Scientist: Which surface of the target does this nanobody cover?

Colleague: Two helical stretches and their neighbouring loops, a mix of charged and hydrophobic side chains on a helix-turn-helix type 11 domain-containing protein from Chloroflexota. All structures and binding effects here come from computation, not measurement.

Scientist: The target sequence is MGRRPSQGRLDKYEEIIPEHPDTIRPSQIAQFLQVSRSTVQRDLPALEEQGTLLIEDNRGLLSLFRRRG

The starting nanobody is QVQLQESGGGLVQAGGSLRLSCAASGSTSGINTMGWYRQAPGKQRELVAAINNGGSTLYANSVKGRFTISRDNAANTVYLQMNSLKPEDTAVYYCNVWLPIGEDDIESYWGQGTQVTVSS

Folding the sequences together gives this model.
């Protein structure tokens, strides 16, 4: 059963992923939310579907792109 | 169901130190993550530091080496020791706790915030 993550968890991603150029590892996210790394990876498309702009660098580190204004 | 009592904010000169405390009461046995966020005027709230029930920590890059988070599990209290404070640390600091709800969700509770002002 593939479940879309809850809005509460989606909101937490936006709260803990820093704005570019600061970065966070997916494993750090998994540790905080107490989910598997594979769960984090499955959740990222759901974040993007709701309009969250993610940047992943060539090392796999994540950051947010935020529009000003 | 969970109440948070924050303390320790205030006015301090750059280079100074403050220690924030946040005590959780109520239905606290399910808390697994406690942390601190901050919000400066005109900015979005950002994570400062968090600590889970196993003792693992996360810090924003801007505070690493200067701030230390710790918790007293018996007292359900989280602390933030803030050293070498800079004017850019000025913000309202919010305590936050997380509880899992079932398999897929997280319930969180927020304090009312405590002002930290760092003068140059």

Numbering runs sequentially along each chain, with no antibody scheme. How do they meet?

Colleague: The binder's CDR2 lies against target Ile24, Gln31 and Phe32. CDR3 reaches target Arg3, Ser6, Arg9 and Lys12, and the framework covers Glu15 and Ile16. Every swap is in the binder, and each step is compared with the parent sequence, the best design so far.

Scientist: What does S56R/L58F/D104N do to binding strength?

Colleague: Predicted strength decreases. In the parent, CDR2's Ser56 hydrogen-bonds to target Gln31 and Leu58 rests on Ile24 and Phe32, while CDR3's Asp104 forms a salt bridge with target Arg3. Neutral asparagine cannot keep that charge pairing, but the variant has no reliable pose, so the cause is uncertain.

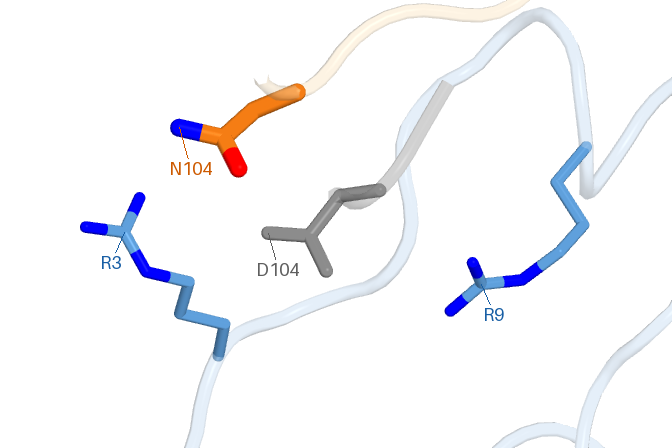
D104N, overlaid on the earlier pose near target Arg3 and Arg9, with the old side chain gray, the new one orange and target residues blue. Dashes in these pictures mark polar contacts in a single prediction; the text counts only contacts that most of the models share.

Scientist: Is I51L/L58S expected to enhance or reduce affinity?

Colleague: It is expected to reduce it. The binder's Ile51 only grazes target Phe32, whereas Leu58 covers both it and Ile24. A small, polar serine might leave that hydrophobic patch exposed, though no dependable pose confirms this.

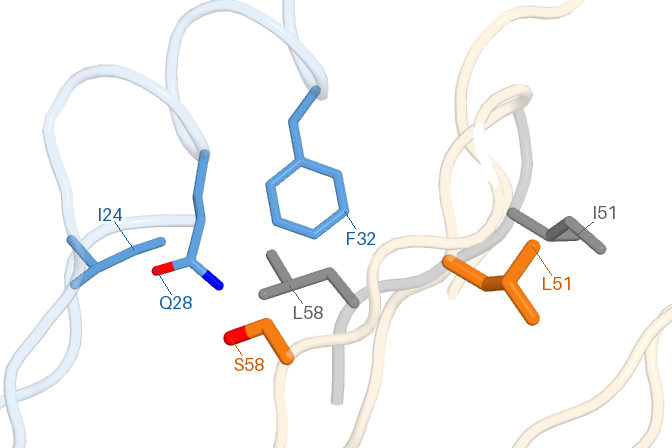
L58S and I51L near target Ile24, Gln28 and Phe32.

Scientist: I only have budget for variants that improve binding. Does T33R/S56I/N96G qualify?

Colleague: It doesn't; predicted binding goes down. The swaps remove the side chains that hydrogen-bond to target Gln31 and Lys12, at binder positions 56 and 96. They also put a long, positive arginine in CDR1, where Thr33 just brushes target Phe32. The new contacts cannot be modelled with confidence.

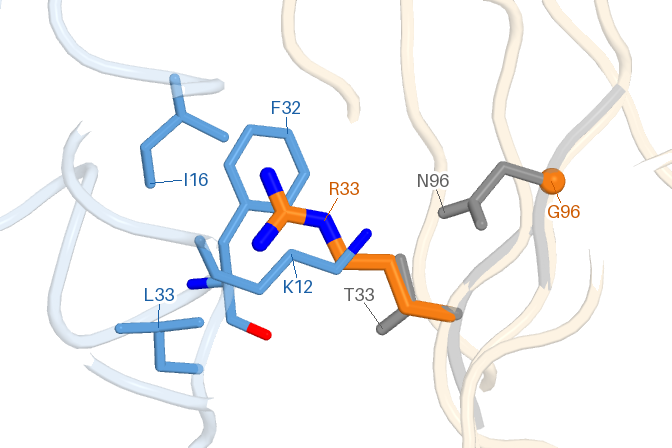
T33R and N96G, overlaid on the earlier pose near target Lys12, Ile16, Phe32 and Leu33.

Scientist: How does L58H/I106V affect binding?

Colleague: The predicted binding weakens. Histidine is more polar than the leucine covering target Ile24 and Phe32, and valine is shorter than CDR3's Ile106, which leans on target Leu33. Both could cost hydrophobic contact, but the binder's placement is too uncertain to tell.

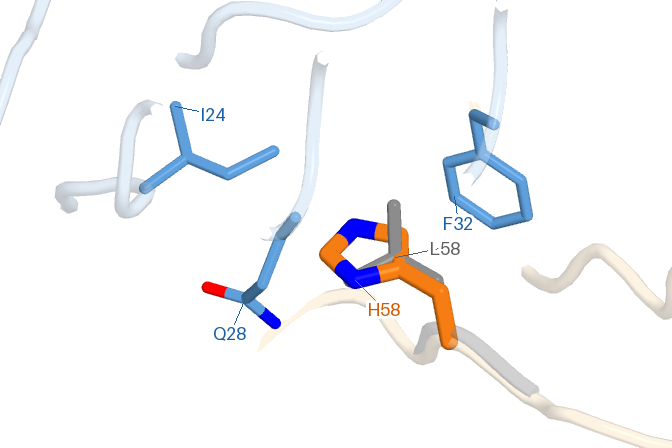
L58H, overlaid on the earlier pose near target Ile24, Gln28 and Phe32.

Scientist: Should A50G/N53G/D105N enhance affinity or reduce it?

Colleague: It is expected to do neither. In CDR2, Ala50 touches target Phe32 and Asn53 skims Gln34, while CDR3's Asp105 hydrogen-bonds to target Ser6. The variant lacks a trustworthy pose, so we cannot tell whether the swaps are harmless or cancel out. The parent sequence stays.

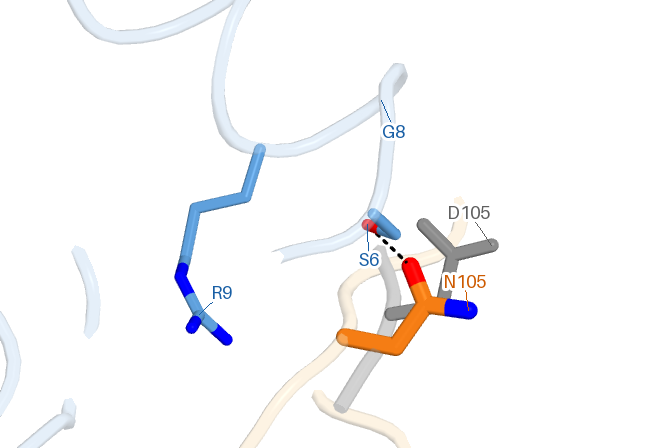
D105N near target Ser6, Gly8 and Arg9.

Scientist: Does A50G/S56F earn a place in my budget?

Colleague: It does; predicted binding goes up sharply. Where Ser56 made a hydrogen bond to target Gln31, Phe56 lies against Gln28, Gln31 and Phe32. Gly50 largely gives up alanine's contact with Phe32, but the binder's Thr33 now packs there, and Asn52 bonds to the backbone of target Gln31. The broad aromatic ring plausibly covers this helix better, perhaps with glycine making room. Neither swap is isolated, and both enter the parent sequence.

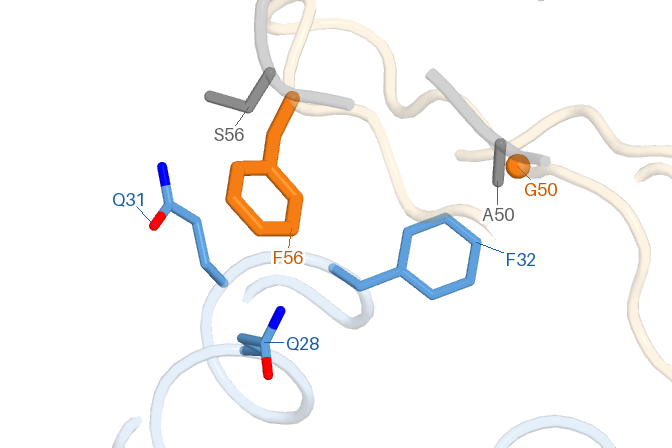
S56F and A50G near target Gln28, Gln31 and Phe32.

Scientist: What is the impact of N96G/D105A/S108D, all in CDR3?

Colleague: Modelled binding strength decreases. Gly96 loses the hydrogen bond to target Lys12, Ala105 loses the one to Ser6, and the binder's Asp104 lets go of Arg3. Asp108 gains a salt bridge with Lys12, which serine hardly reached, but sits near the target's negative Glu15. The lost bonds and that repulsion may outweigh the gain.

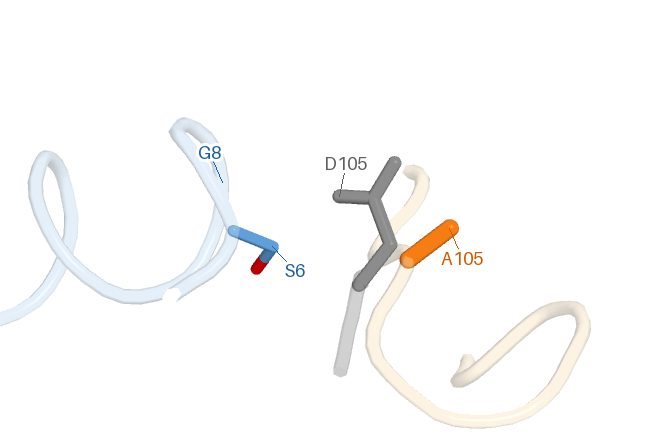
D105A near target Ser6 and Gly8.

Scientist: Is N52Q/D104A expected to be enhancing or reducing?

Colleague: Strongly reducing, by prediction. Gln52 keeps asparagine's bond to the backbone of target Gln31, yet the neighbouring Asn53 loses its bond to target Gln34, and Phe56 leaves Gln28. Ala104 keeps a backbone bond to target Arg9 but drops the one to Ser6 and the salt bridge with Arg3. Both loops seem to loosen.

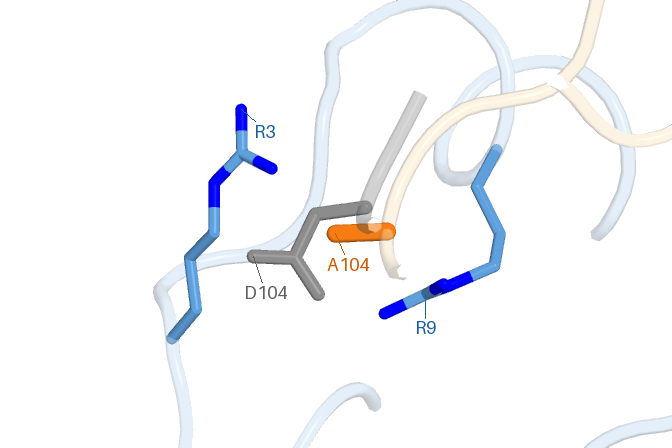
D104A near target Arg3 and Arg9.

Scientist: Would N32Q/N52M/L58V qualify as an improvement?

Colleague: It wouldn't; computed binding goes down. The binder docks differently. In CDR1, Gln32 loses asparagine's hydrogen bond to target Gln34. Met52 trades the backbone bond to Gln31 for packing on Ile24, Gln28 and Phe32, which Leu58 previously covered, while Val58 moves onto Ile16 and Phe32. Hydrophobic contact in the new position apparently doesn't repay the lost bonds.

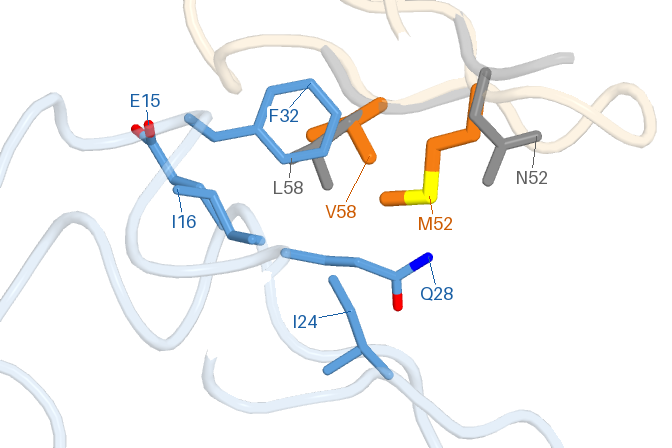
L58V and N52M near target Ile16, Ile24, Gln28 and Phe32, with the old binder overlaid on the new pose.

Scientist: What happens to binding strength with F56S/W98R?

Colleague: It is predicted to fall steeply. Serine removes the ring covering target Gln28, Gln31 and Phe32. In CDR3, Trp98 rests on target Lys12 and Leu33, so arginine could bring like charges together. With no credible pose, both explanations remain inferences.

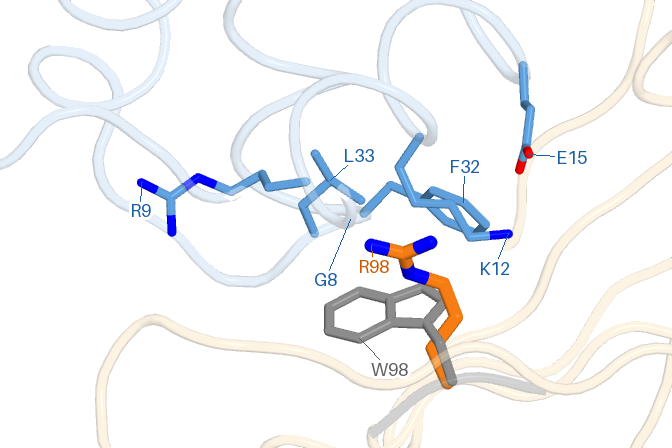
W98R, overlaid on the earlier pose near target Arg9, Lys12, Glu15 and Leu33.

Scientist: Which way is F56S/N96W/D105E expected to move affinity?

Colleague: Far down, in the prediction. Bulky tryptophan replaces the asparagine bonded to target Lys12, and glutamate lengthens the acid beside Ser6. Again no pose is reliable. Both steps with F56S fare very poorly, which suggests the ring matters, though each includes other swaps.

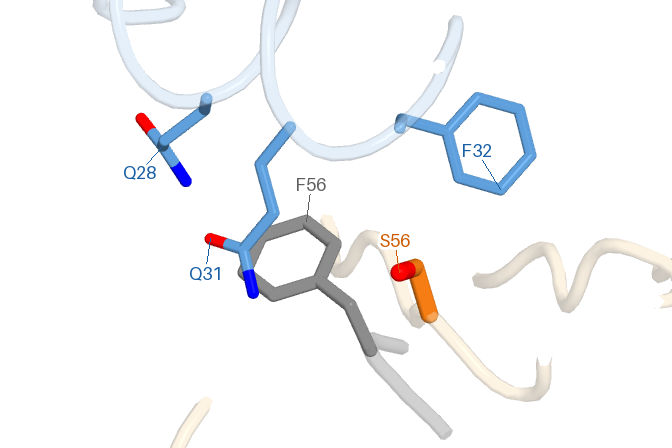
F56S near target Gln28, Gln31 and Phe32.

Scientist: Is T33D/W98L/D105E worth my budget?

Colleague: It is; predicted binding goes up. Asp33 packs on target Phe32 as threonine did, and Glu105 keeps the hydrogen bond to Ser6. Leu98 retains contact with target Lys12 but not Leu33, and the binder's Ile106 comes off Lys12. These contacts don't explain the gain, though they show that tryptophan is dispensable here. All three swaps join the parent sequence.

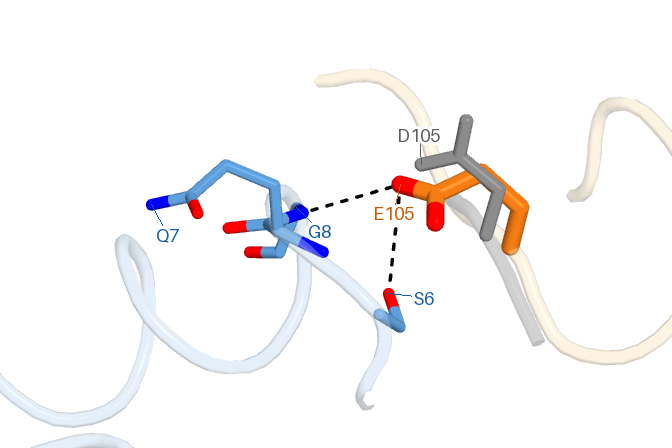
D105E near target Ser6, Gln7 and Gly8.

Scientist: What is the effect of I51R/N52H?

Colleague: Computed binding strength decreases greatly. Arg51, like isoleucine, scarcely meets target Phe32. The parent's Asn52 bonds to the backbone of both Gln31 and Phe32, whereas His52 merely rests against Gln31 and Gln34. The binder's Asn32 also loses its bond to Gln34, although Asp104 gains contacts with target Val35 and Ser36. Asparagine's small amide may suit that backbone better than a ring does.

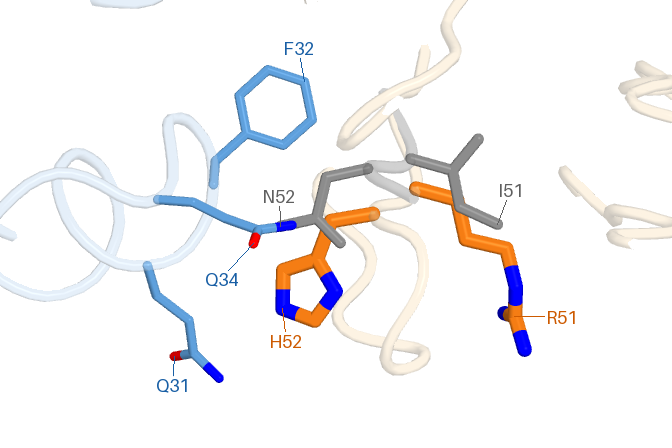
N52H and I51R near target Gln31, Phe32 and Gln34.

Scientist: Is E105D/I106L/S108T expected to enhance or reduce affinity?

Colleague: It is expected to reduce it. Asp105 keeps the bond to target Ser6, and Thr108, like serine, is peripheral. Ile106 packs against target Gly8 and Arg9, but Leu106 only grazes Gly8. That lost packing may matter, and a new salt bridge from the binder's Asp33 to target Lys12 evidently doesn't compensate.

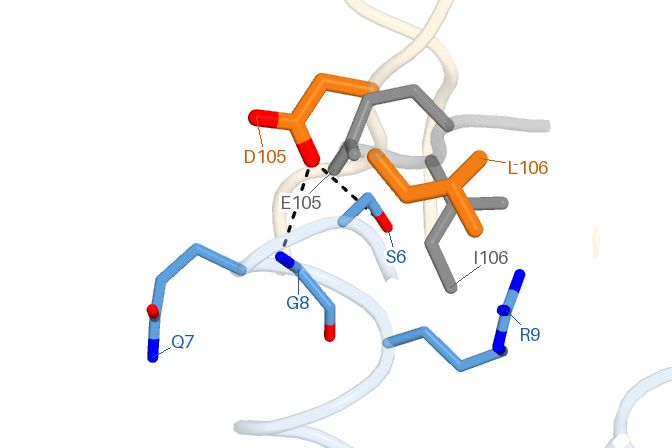
E105D and I106L near target Ser6, Gln7, Gly8 and Arg9.

Scientist: Does I106L/S108T qualify for the budget?

Colleague: It doesn't; modelled binding goes down. Leu106 exchanges isoleucine's packing for a backbone hydrogen bond with target Gly8, Thr108 stays marginal, and Glu105 loses its packing on Ser6. Asp33 again pairs with target Lys12, and Leu58 gains Ile16. So this pair of swaps loses with either acid at position 105, perhaps because CDR3 sits less snugly.

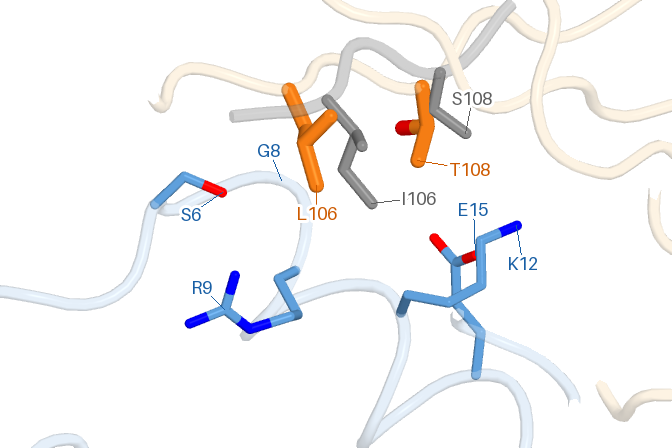
I106L and S108T near target Ser6, Gly8, Arg9, Lys12 and Glu15.

Scientist: What does L98D/E105D/I106L do to binding strength?

Colleague: Predicted strength increases. Asp98 keeps leucine's packing on target Lys12 and adds a salt bridge, as does Asp33. Asp105 trades the Ser6 hydrogen bond for bonds to the backbone of target Gln7, Gly8 and Arg9, a natural fit for a carboxylate at the start of a helix. Leu106 now packs on Gly8, Arg9 and Lys12, though the binder's Asn32 loses its bond to Gln34.

E105D/I106L loses when accompanied by S108T, so context matters. Asp98 may help seat the loop, or keeping Ser108 may count. All three swaps pass into the parent sequence.

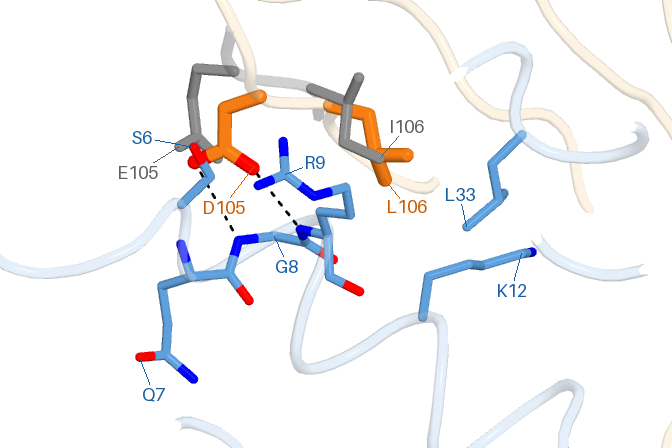
E105D and I106L near target Ser6, Gln7, Gly8, Arg9 and Lys12.

Scientist: Is D98N/L106G expected to be enhancing or reducing?

Colleague: It is expected to be strongly reducing. Neutral Asn98 loses the salt bridge and hardly reaches target Lys12, and Gly106 gives up all of leucine's packing. The binder's Asp104 and Asp105 lose bonds to target Arg9 and Gly8, respectively, and Leu58 leaves Gln28, though Asn61 gains a bond to target Asp22. Charge and packing disappear together, so their shares are unknown.

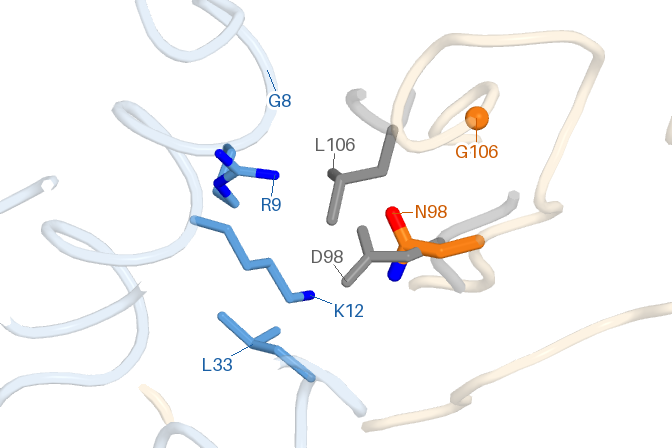
L106G and D98N near target Gly8, Arg9, Lys12 and Leu33.

Scientist: Which design comes out best overall?

Colleague: The one from the L98D/E105D/I106L step. It differs from the start by T33D/A50G/S56F/W98D/I106L, has a confidently modelled interface and is predicted to bind far better.

Its sequence is QVQLQESGGGLVQAGGSLRLSCAASGSTSGINDMGWYRQAPGKQRELVAGINNGGFTLYANSVKGRFTISRDNAANTVYLQMNSLKPEDTAVYYCNVDLPIGEDDLESYWGQGTQVTVSS

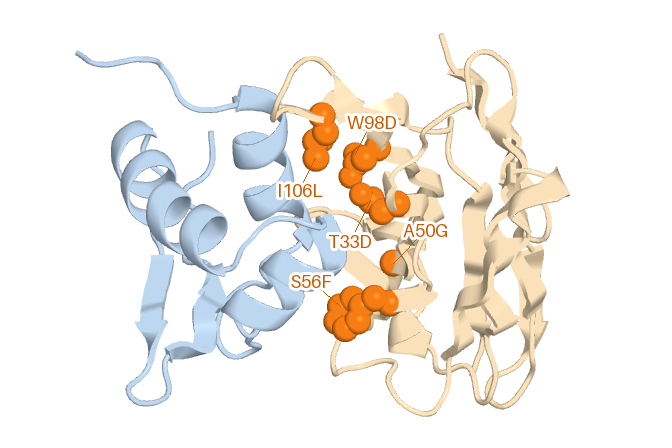
The final complex, with the target pale blue, the binder pale orange and side chains that differ from the start as orange spheres.

Scientist: What does this target want from a binder?

Colleague: Around target Ile24, Gln28, Gln31 and Phe32, the predictions favor an aromatic Phe56, adopted together with Gly50, beside a hydrophobic Leu58, with Asn52 bonding to the backbone. Around target Lys12, they favor acids at binder positions 33 and 98, plus a hydrogen bond from Asn96. Along target Ser6 to Arg9, they favor Asp104, an acid at 105 and a branched hydrophobic side chain at 106. The framework, never varied, supplies Arg45's salt bridge to target Glu15 and Leu47's packing on Ile16.

The predictions argue against replacing Asn52 or Leu58, shrinking Phe56, stripping the side chain from 96 or 106, neutralizing Asp98 or Asp104, and placing positive charge by target Lys12 or negative charge by Glu15. Since every step combines swaps, these preferences are inferred from patterns and may depend on the neighbouring residues.